Nanobody mutations against a phage tail protein

The target is a phage tail protein from Enterobacteriaceae.

Target sequence: MENYYYSPKENIFYPTSIRRLYEQANSWPSECTPVSDAIFEEFSDIPKGKQRIVGKDGMPALIDIPIKE

Starting nanobody, numbered sequentially along the chain: QVQLVESGGGSVQAGGSLRLSCAASGTTSSIYMMGWFRQAPGKEREGVAALFTNSGATYYADSVKGRFTVSLDNAKNTVYLQMNSLKPEDTALYYCAAIALVRRRGGARDVKAYWGQGTQVTVSA

Predicted starting complex, target first:
Amino acid sequence: MENYYYSPKENIFYPTSIRRLYEQANSWPSECTPVSDAIFEEFSDIPKGKQRIVGKDGMPALIDIPIKE
Amino acid sequence: QVQLVESGGGSVQAGGSLRLSCAASGTTSSIYMMGWFRQAPGKEREGVAALFTNSGATYYADSVKGRFTVSLDNAKNTVYLQMNSLKPEDTALYYCAAIALVRRRGGARDVKAYWGQGTQVTVSA
Repeated sequence: MENYYYSPKENIFYPTSIRRLYEQANSWPSECTPVSDAIFEEFSDIPKGKQRIVGKDGMPALIDIPIKE
Repeated sequence: QVQLVESGGGSVQAGGSLRLSCAASGTTSSIYMMGWFRQAPGKEREGVAALFTNSGATYYADSVKGRFTVSLDNAKNTVYLQMNSLKPEDTALYYCAAIALVRRRGGARDVKAYWGQGTQVTVSA
């Protein structure tokens, strides 16, 4: 049982622990996949100068934020 | 960054009533749903009731509909669960949950659940 799901449509991680409540409230994302703790930790703790996007495979990826001013 | 403190649990006879409270503190502006879960010995944790803080919409498990009422005091950031017509099968450890949309660096957002320590409800026949 994975602790997190990733929704590529929203680019959002959801904790598995609330899934049943969200399903009962008709609010659980329809297109999401369970992910390892390692994936969650890597892509939720985003380094300075980076942003998270949805990668081509439907998994999170990090890219550089354009340099401001 | 959200702390939840439950109170109001206890022992009652079947047919009785209890009112649970859950006070939220910390960065509570990001909370968009609050709710109650319960876990009886030897059973999986189940959702009992939820309230969406923006719309006021509520949801209840079928087993508690008509007997339990969830409500929110926005001024106190406190959610309540009024439990009427209690049955022995309602005996469980009741947990408050708060669901927030948290910000990540670079503009990303994630859903995070915060949990209370639980308050025991015991209903004797």

All structures and binding effects described here come from prediction rather than measurement.

Problem: What does Y32F do in the binder's CDR1?

Solution: Predicted binding is essentially unchanged, so the parent, the best design so far, stays. Phenylalanine still rests against target Y22 but cannot hydrogen-bond to it, which suggests the lost hydroxyl contributes little.

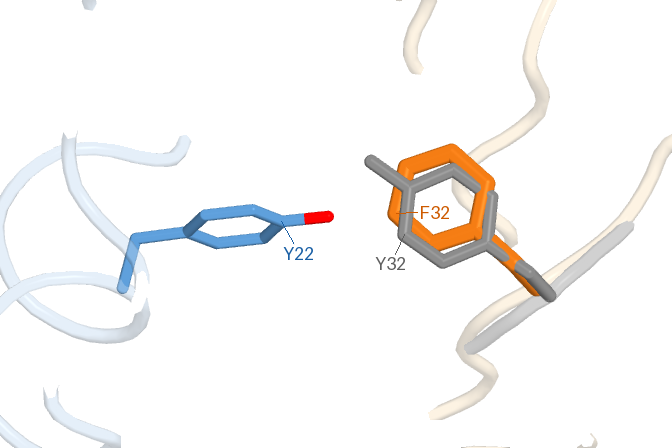
Y32F beside target Y22, with the old side chain gray, the new one orange and the target blue. The close-ups each come from a single predicted structure, whose polar contacts are dashed; the description keeps to bonds found in a majority of the models.

Problem: How does D110W in CDR3 fare?

Solution: Predicted affinity falls sharply, and the mutation is dropped. Binder D110 forms a salt bridge with target R52, hydrogen-bonds to the backbone of target F13 and packs against that residue. Bulky, neutral tryptophan cannot supply the charge pairing, and its complex cannot be modelled reliably.

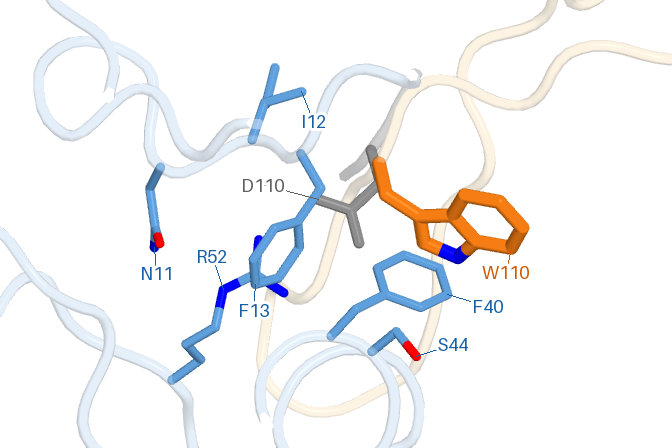
D110W with target F13, F40, S44 and R52.

Problem: What follows from Y59F in CDR2?

Solution: It performs like the parent in silico and is not kept. Either ring lies against target Q24 and A25, so the hydroxyl appears dispensable.

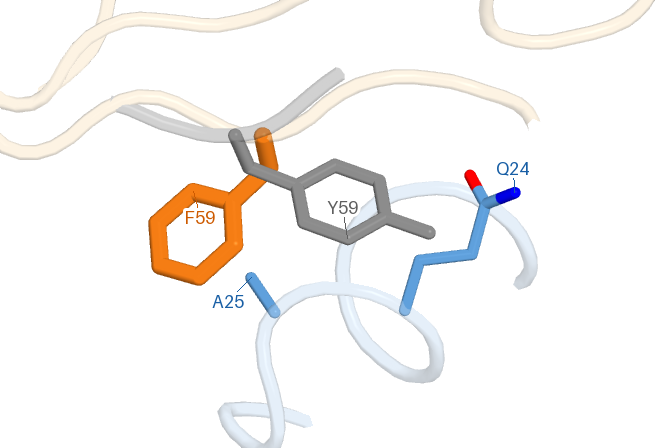
Y59F with target Q24 and A25.

Problem: What happens with Y32H in CDR1?

Solution: This mutation is predicted to strengthen binding and joins the parent. Histidine keeps the hydrogen bond to target Y22 while giving up the packing against it. A smaller polar ring may fit better, though the contacts alone do not account for the gain.

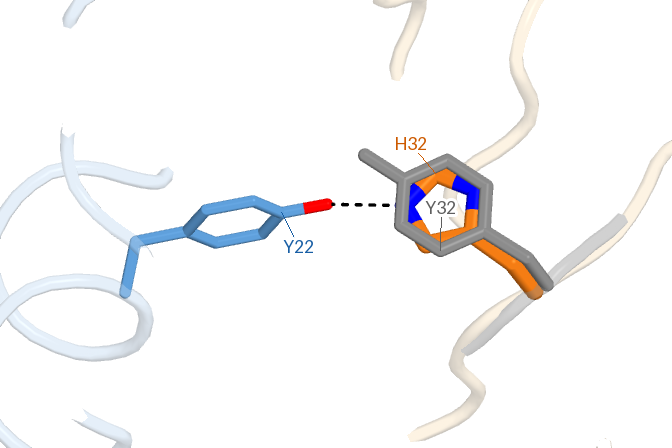
Y32H with target Y22.

Problem: What is the effect of I99L in CDR3?

Solution: It is predicted to weaken binding, so isoleucine stays. Leucine retains contact with target I18 and Y22 and adds L21. Binder A113 and W115 also reach target I18, and the backbone of binder G47 hydrogen-bonds to target Q24. These additions leave the loss unexplained, although isoleucine's branching near the backbone may suit this hydrophobic patch better.

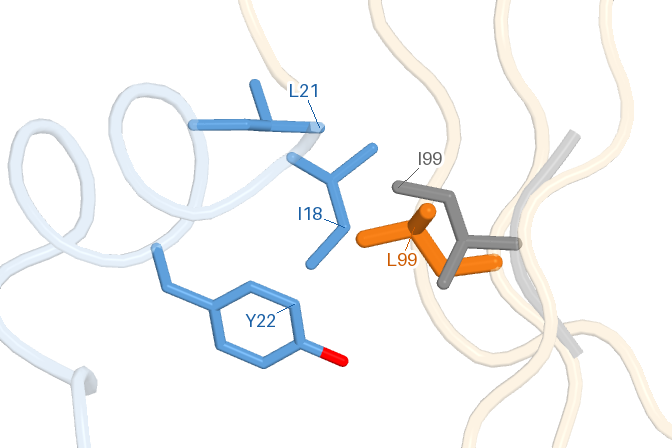
I99L with target I18, L21 and Y22.

Problem: How does R105T in CDR3 compare with the parent?

Solution: Predicted affinity holds level, and the parent stands. Threonine preserves the packing and backbone hydrogen bond with target I46 but no longer reaches P47 or K48. Arginine's length and charge therefore seem optional.

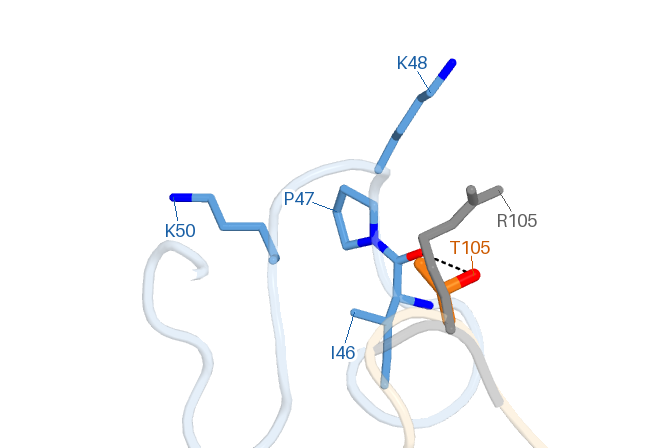
R105T with target I46, P47 and K48.

Problem: What does D110L do in CDR3?

Solution: It is predicted to impair binding severely and is discarded. No trustworthy binding arrangement emerges. Leucine is much closer to aspartate in size than tryptophan is, so the likely problem is losing the carboxylate that engages target R52 and the F13 backbone.

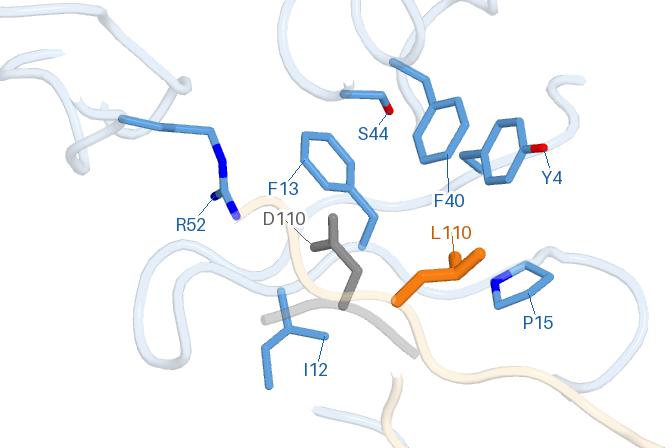
D110L with target F13, F40, S44 and R52.

Problem: What comes of F52W in CDR2?

Solution: Predicted binding hardly moves, and the mutation is set aside. Tryptophan leans on target A25 just as phenylalanine does, so the larger ring finds no new partner.

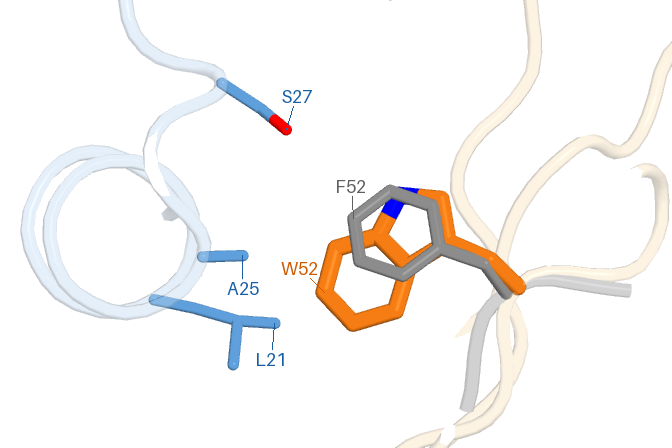
F52W with target L21, A25 and S27.

Problem: How do A50S and Y59D in CDR2 fare together with D110E in CDR3?

Solution: The combination underperforms badly in silico and is dropped. Binder S50 still meets target L21, but puts a polar group against a hydrophobic one. In the current parent, binder Y59 contacts target L21 and Q24 and hydrogen-bonds to Q24, whereas D59 keeps only the Q24 packing. Binder E110 retains the salt bridge to target R52 and the hydrogen bond to F13, but loses the F13 packing. No single mutation can be blamed, yet keeping that charge pair is evidently not enough.

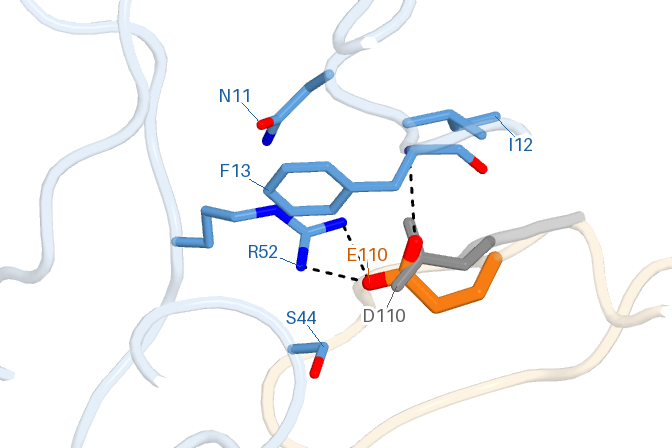
D110E with target F13, S44 and R52.

Problem: What results from Y59V in CDR2 with G106R and D110Y in CDR3?

Solution: Predicted affinity drops steeply, so none is carried forward. Binder V59 sits against target Q24 and A25, losing the L21 contact and the Q24 hydrogen bond. Binder R106, replacing a glycine that only grazes the target, hydrogen-bonds to the backbones of target P47 and K50 and meets K48. Meanwhile, binder L101 gains target I12, but binder R105 lets go of target I46 and P47. Binder Y110 packs against target F13 and F40 without aspartate's salt bridge or hydrogen bond. That loss is a plausible cause, though this step does not isolate it.

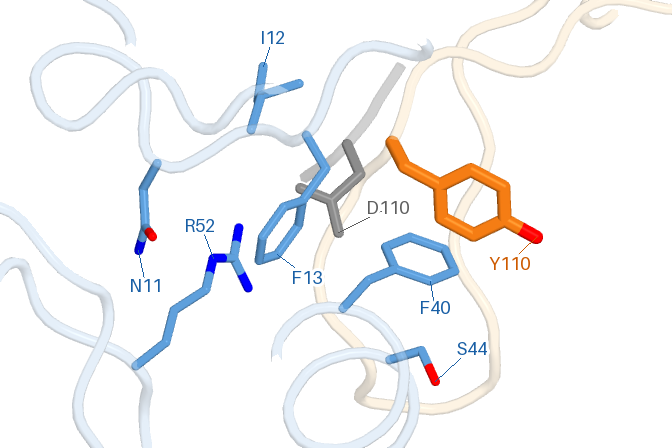
D110Y with target F13, F40, S44 and R52.

Problem: What does R104N do in CDR3?

Solution: It is predicted to diminish binding, and arginine remains. Arginine lies against target S44, while the shorter asparagine only brushes S44 and R52. Neighboring binder R105 also loses target P47, so the long side chain may help seat this stretch of the loop.

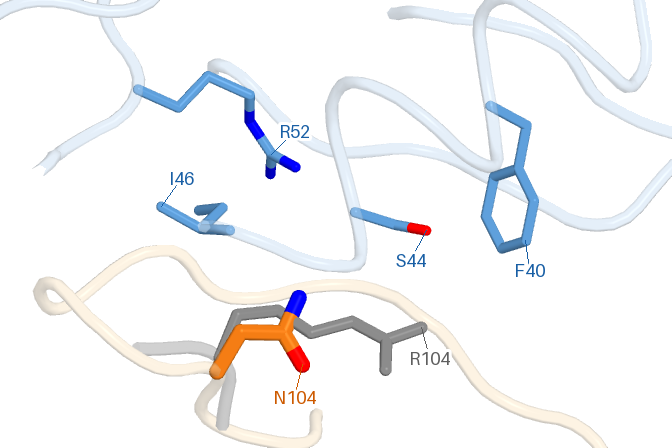
R104N with target S44, I46 and R52.

Problem: How does L101P in CDR3 turn out?

Solution: It matches the parent in silico and is not adopted. Leucine only skims target I12, and proline makes no lasting contact. The hydrogen bond between binder H32 and target Y22 also disappears, again suggesting that this bond carries little weight.

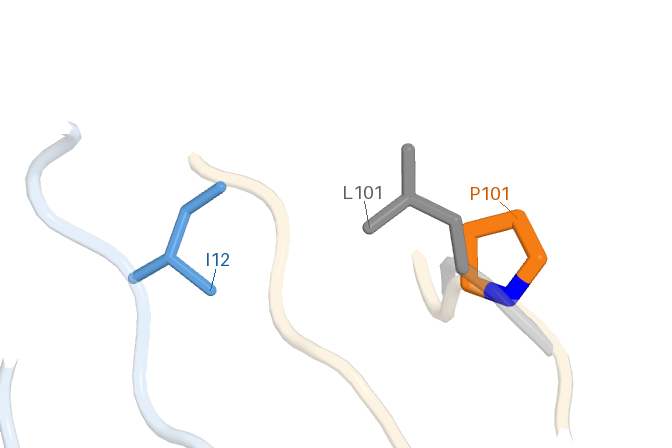
L101P with target I12.

Problem: What happens when I31V in CDR1 accompanies K112I and A113V in CDR3?

Solution: The set is predicted to improve binding, and all three mutations enter the parent. Binder position 31 has no consistent target contact before or after. Binder I112 lightly touches target P15 and F40, where lysine had no stable partner. Binder V113 packs against target P15 and I18, which alanine only grazed. Better coverage of this hydrophobic surface is a reasonable explanation, but the credit belongs to the group.

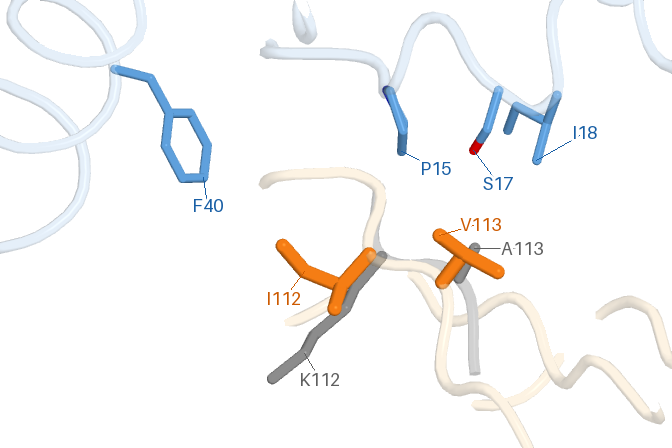
A113V and K112I with target P15, S17, I18 and F40.

Problem: What do R104K, A108Y and I112Y do together in CDR3?

Solution: They are predicted to weaken binding greatly, and the parent is retained. Binder K104 trades packing on target S44 for a hydrogen bond to its backbone and a salt bridge to D45. Binder Y108 adds target I46 to the existing R52 contact, and binder Y112 settles against target F40. However, binder R105 loses its packing with target I46 and P47, and binder R109 loses its backbone hydrogen bond to target R52. The added bulk may displace the loop, though the individual effects cannot be separated.

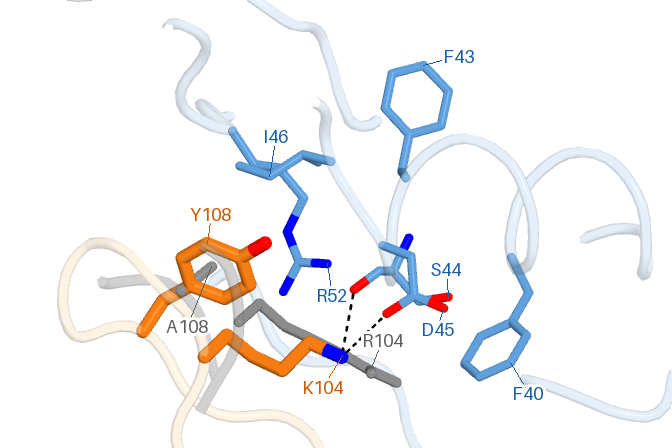
A108Y and R104K with target S44, D45, I46 and R52.

Problem: What is the result of R103L in CDR3?

Solution: Predicted affinity stays about the same, and the mutation is left out. Neither side chain engages the target consistently, which probably explains why removing the charge matters so little.

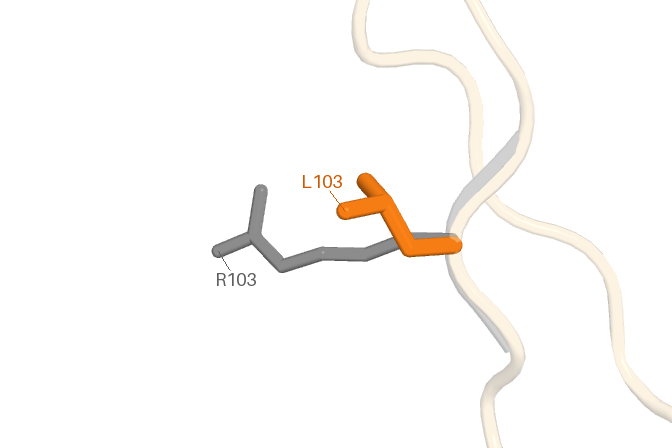
R103L, with no target residue near enough to draw.

Problem: How does D110V in CDR3 perform?

Solution: It is predicted to diminish binding drastically, so aspartate stays. Valine contacts target F13, F40 and S44 but forfeits the R52 salt bridge and the F13 hydrogen bond. Binder L101 and R109 gain target I12, binder R105 swaps packing on target K48 for a salt bridge to D45, and binder A108 leaves target R52. These rearranged contacts apparently cannot replace the carboxylate.

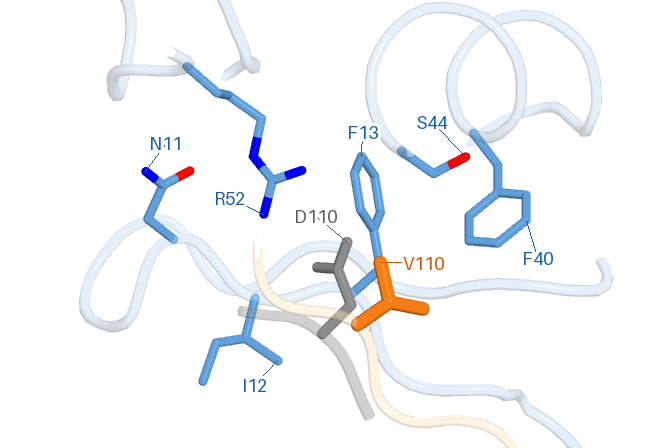
D110V with target F13, F40, S44 and R52.

Problem: What does F52G do in CDR2?

Solution: It is predicted to boost binding and is kept. Glycine gives up the contact with target A25, and binder M33 loses target Y22, so the contacts do not explain the gain. Since tryptophan offers no advantage either, removing the ring may relieve crowding or let CDR2 relax.

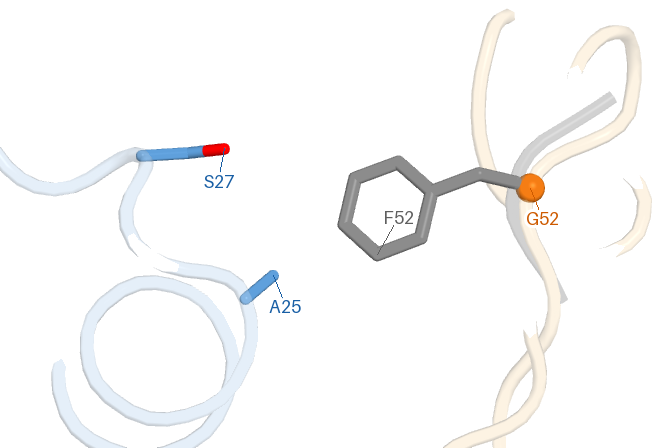
F52G with target A25 and S27.

The best design overall carries I31V, Y32H, F52G, K112I and A113V. It far outperforms the starting nanobody in silico, and its interface is modelled with confidence.

Final sequence: QVQLVESGGGSVQAGGSLRLSCAASGTTSSVHMMGWFRQAPGKEREGVAALGTNSGATYYADSVKGRFTVSLDNAKNTVYLQMNSLKPEDTALYYCAAIALVRRRGGARDVIVYWGQGTQVTVSA

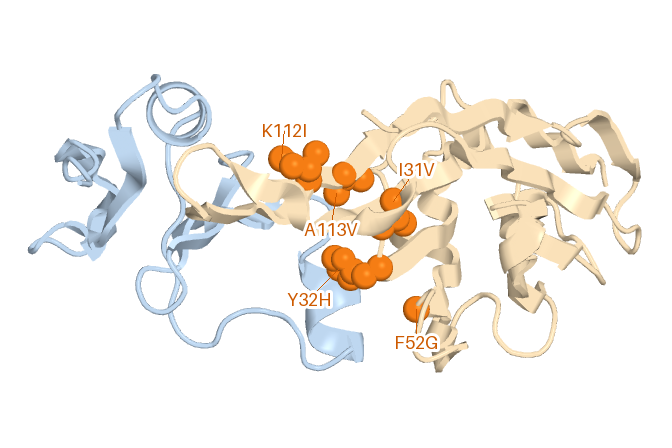
The final complex, with the target pale blue, the binder pale orange and the mutated side chains as orange spheres.

Against this target, the predictions favor aspartate at binder position 110 most clearly, paired with target R52 and the F13 backbone. Around it, the backbones of binder R109 and V111 hydrogen-bond to target R52 and F13. A long side chain such as arginine is preferred at binder 104, beside target S44, while binder 105 can hold target I46 with either arginine or threonine.

The target's P15, I18, L21 and Y22 offer a largely hydrophobic surface. The predictions favor isoleucine over leucine at binder 99 and, as part of a group, isoleucine at 112 and valine at 113. Binder M33, F37, A50 and Y59 cover target L21, and either tyrosine or phenylalanine serves at 59. Histidine is preferred at binder 32 and glycine at 52.

The computed results argue against hydrophobic replacements at binder 110, asparagine at 104, and the combination of lysine at 104 with tyrosines at 108 and 112. They also warn against judging a mutation by the contacts it adds, since extra contacts can accompany weaker predicted binding and removing a side chain can strengthen it.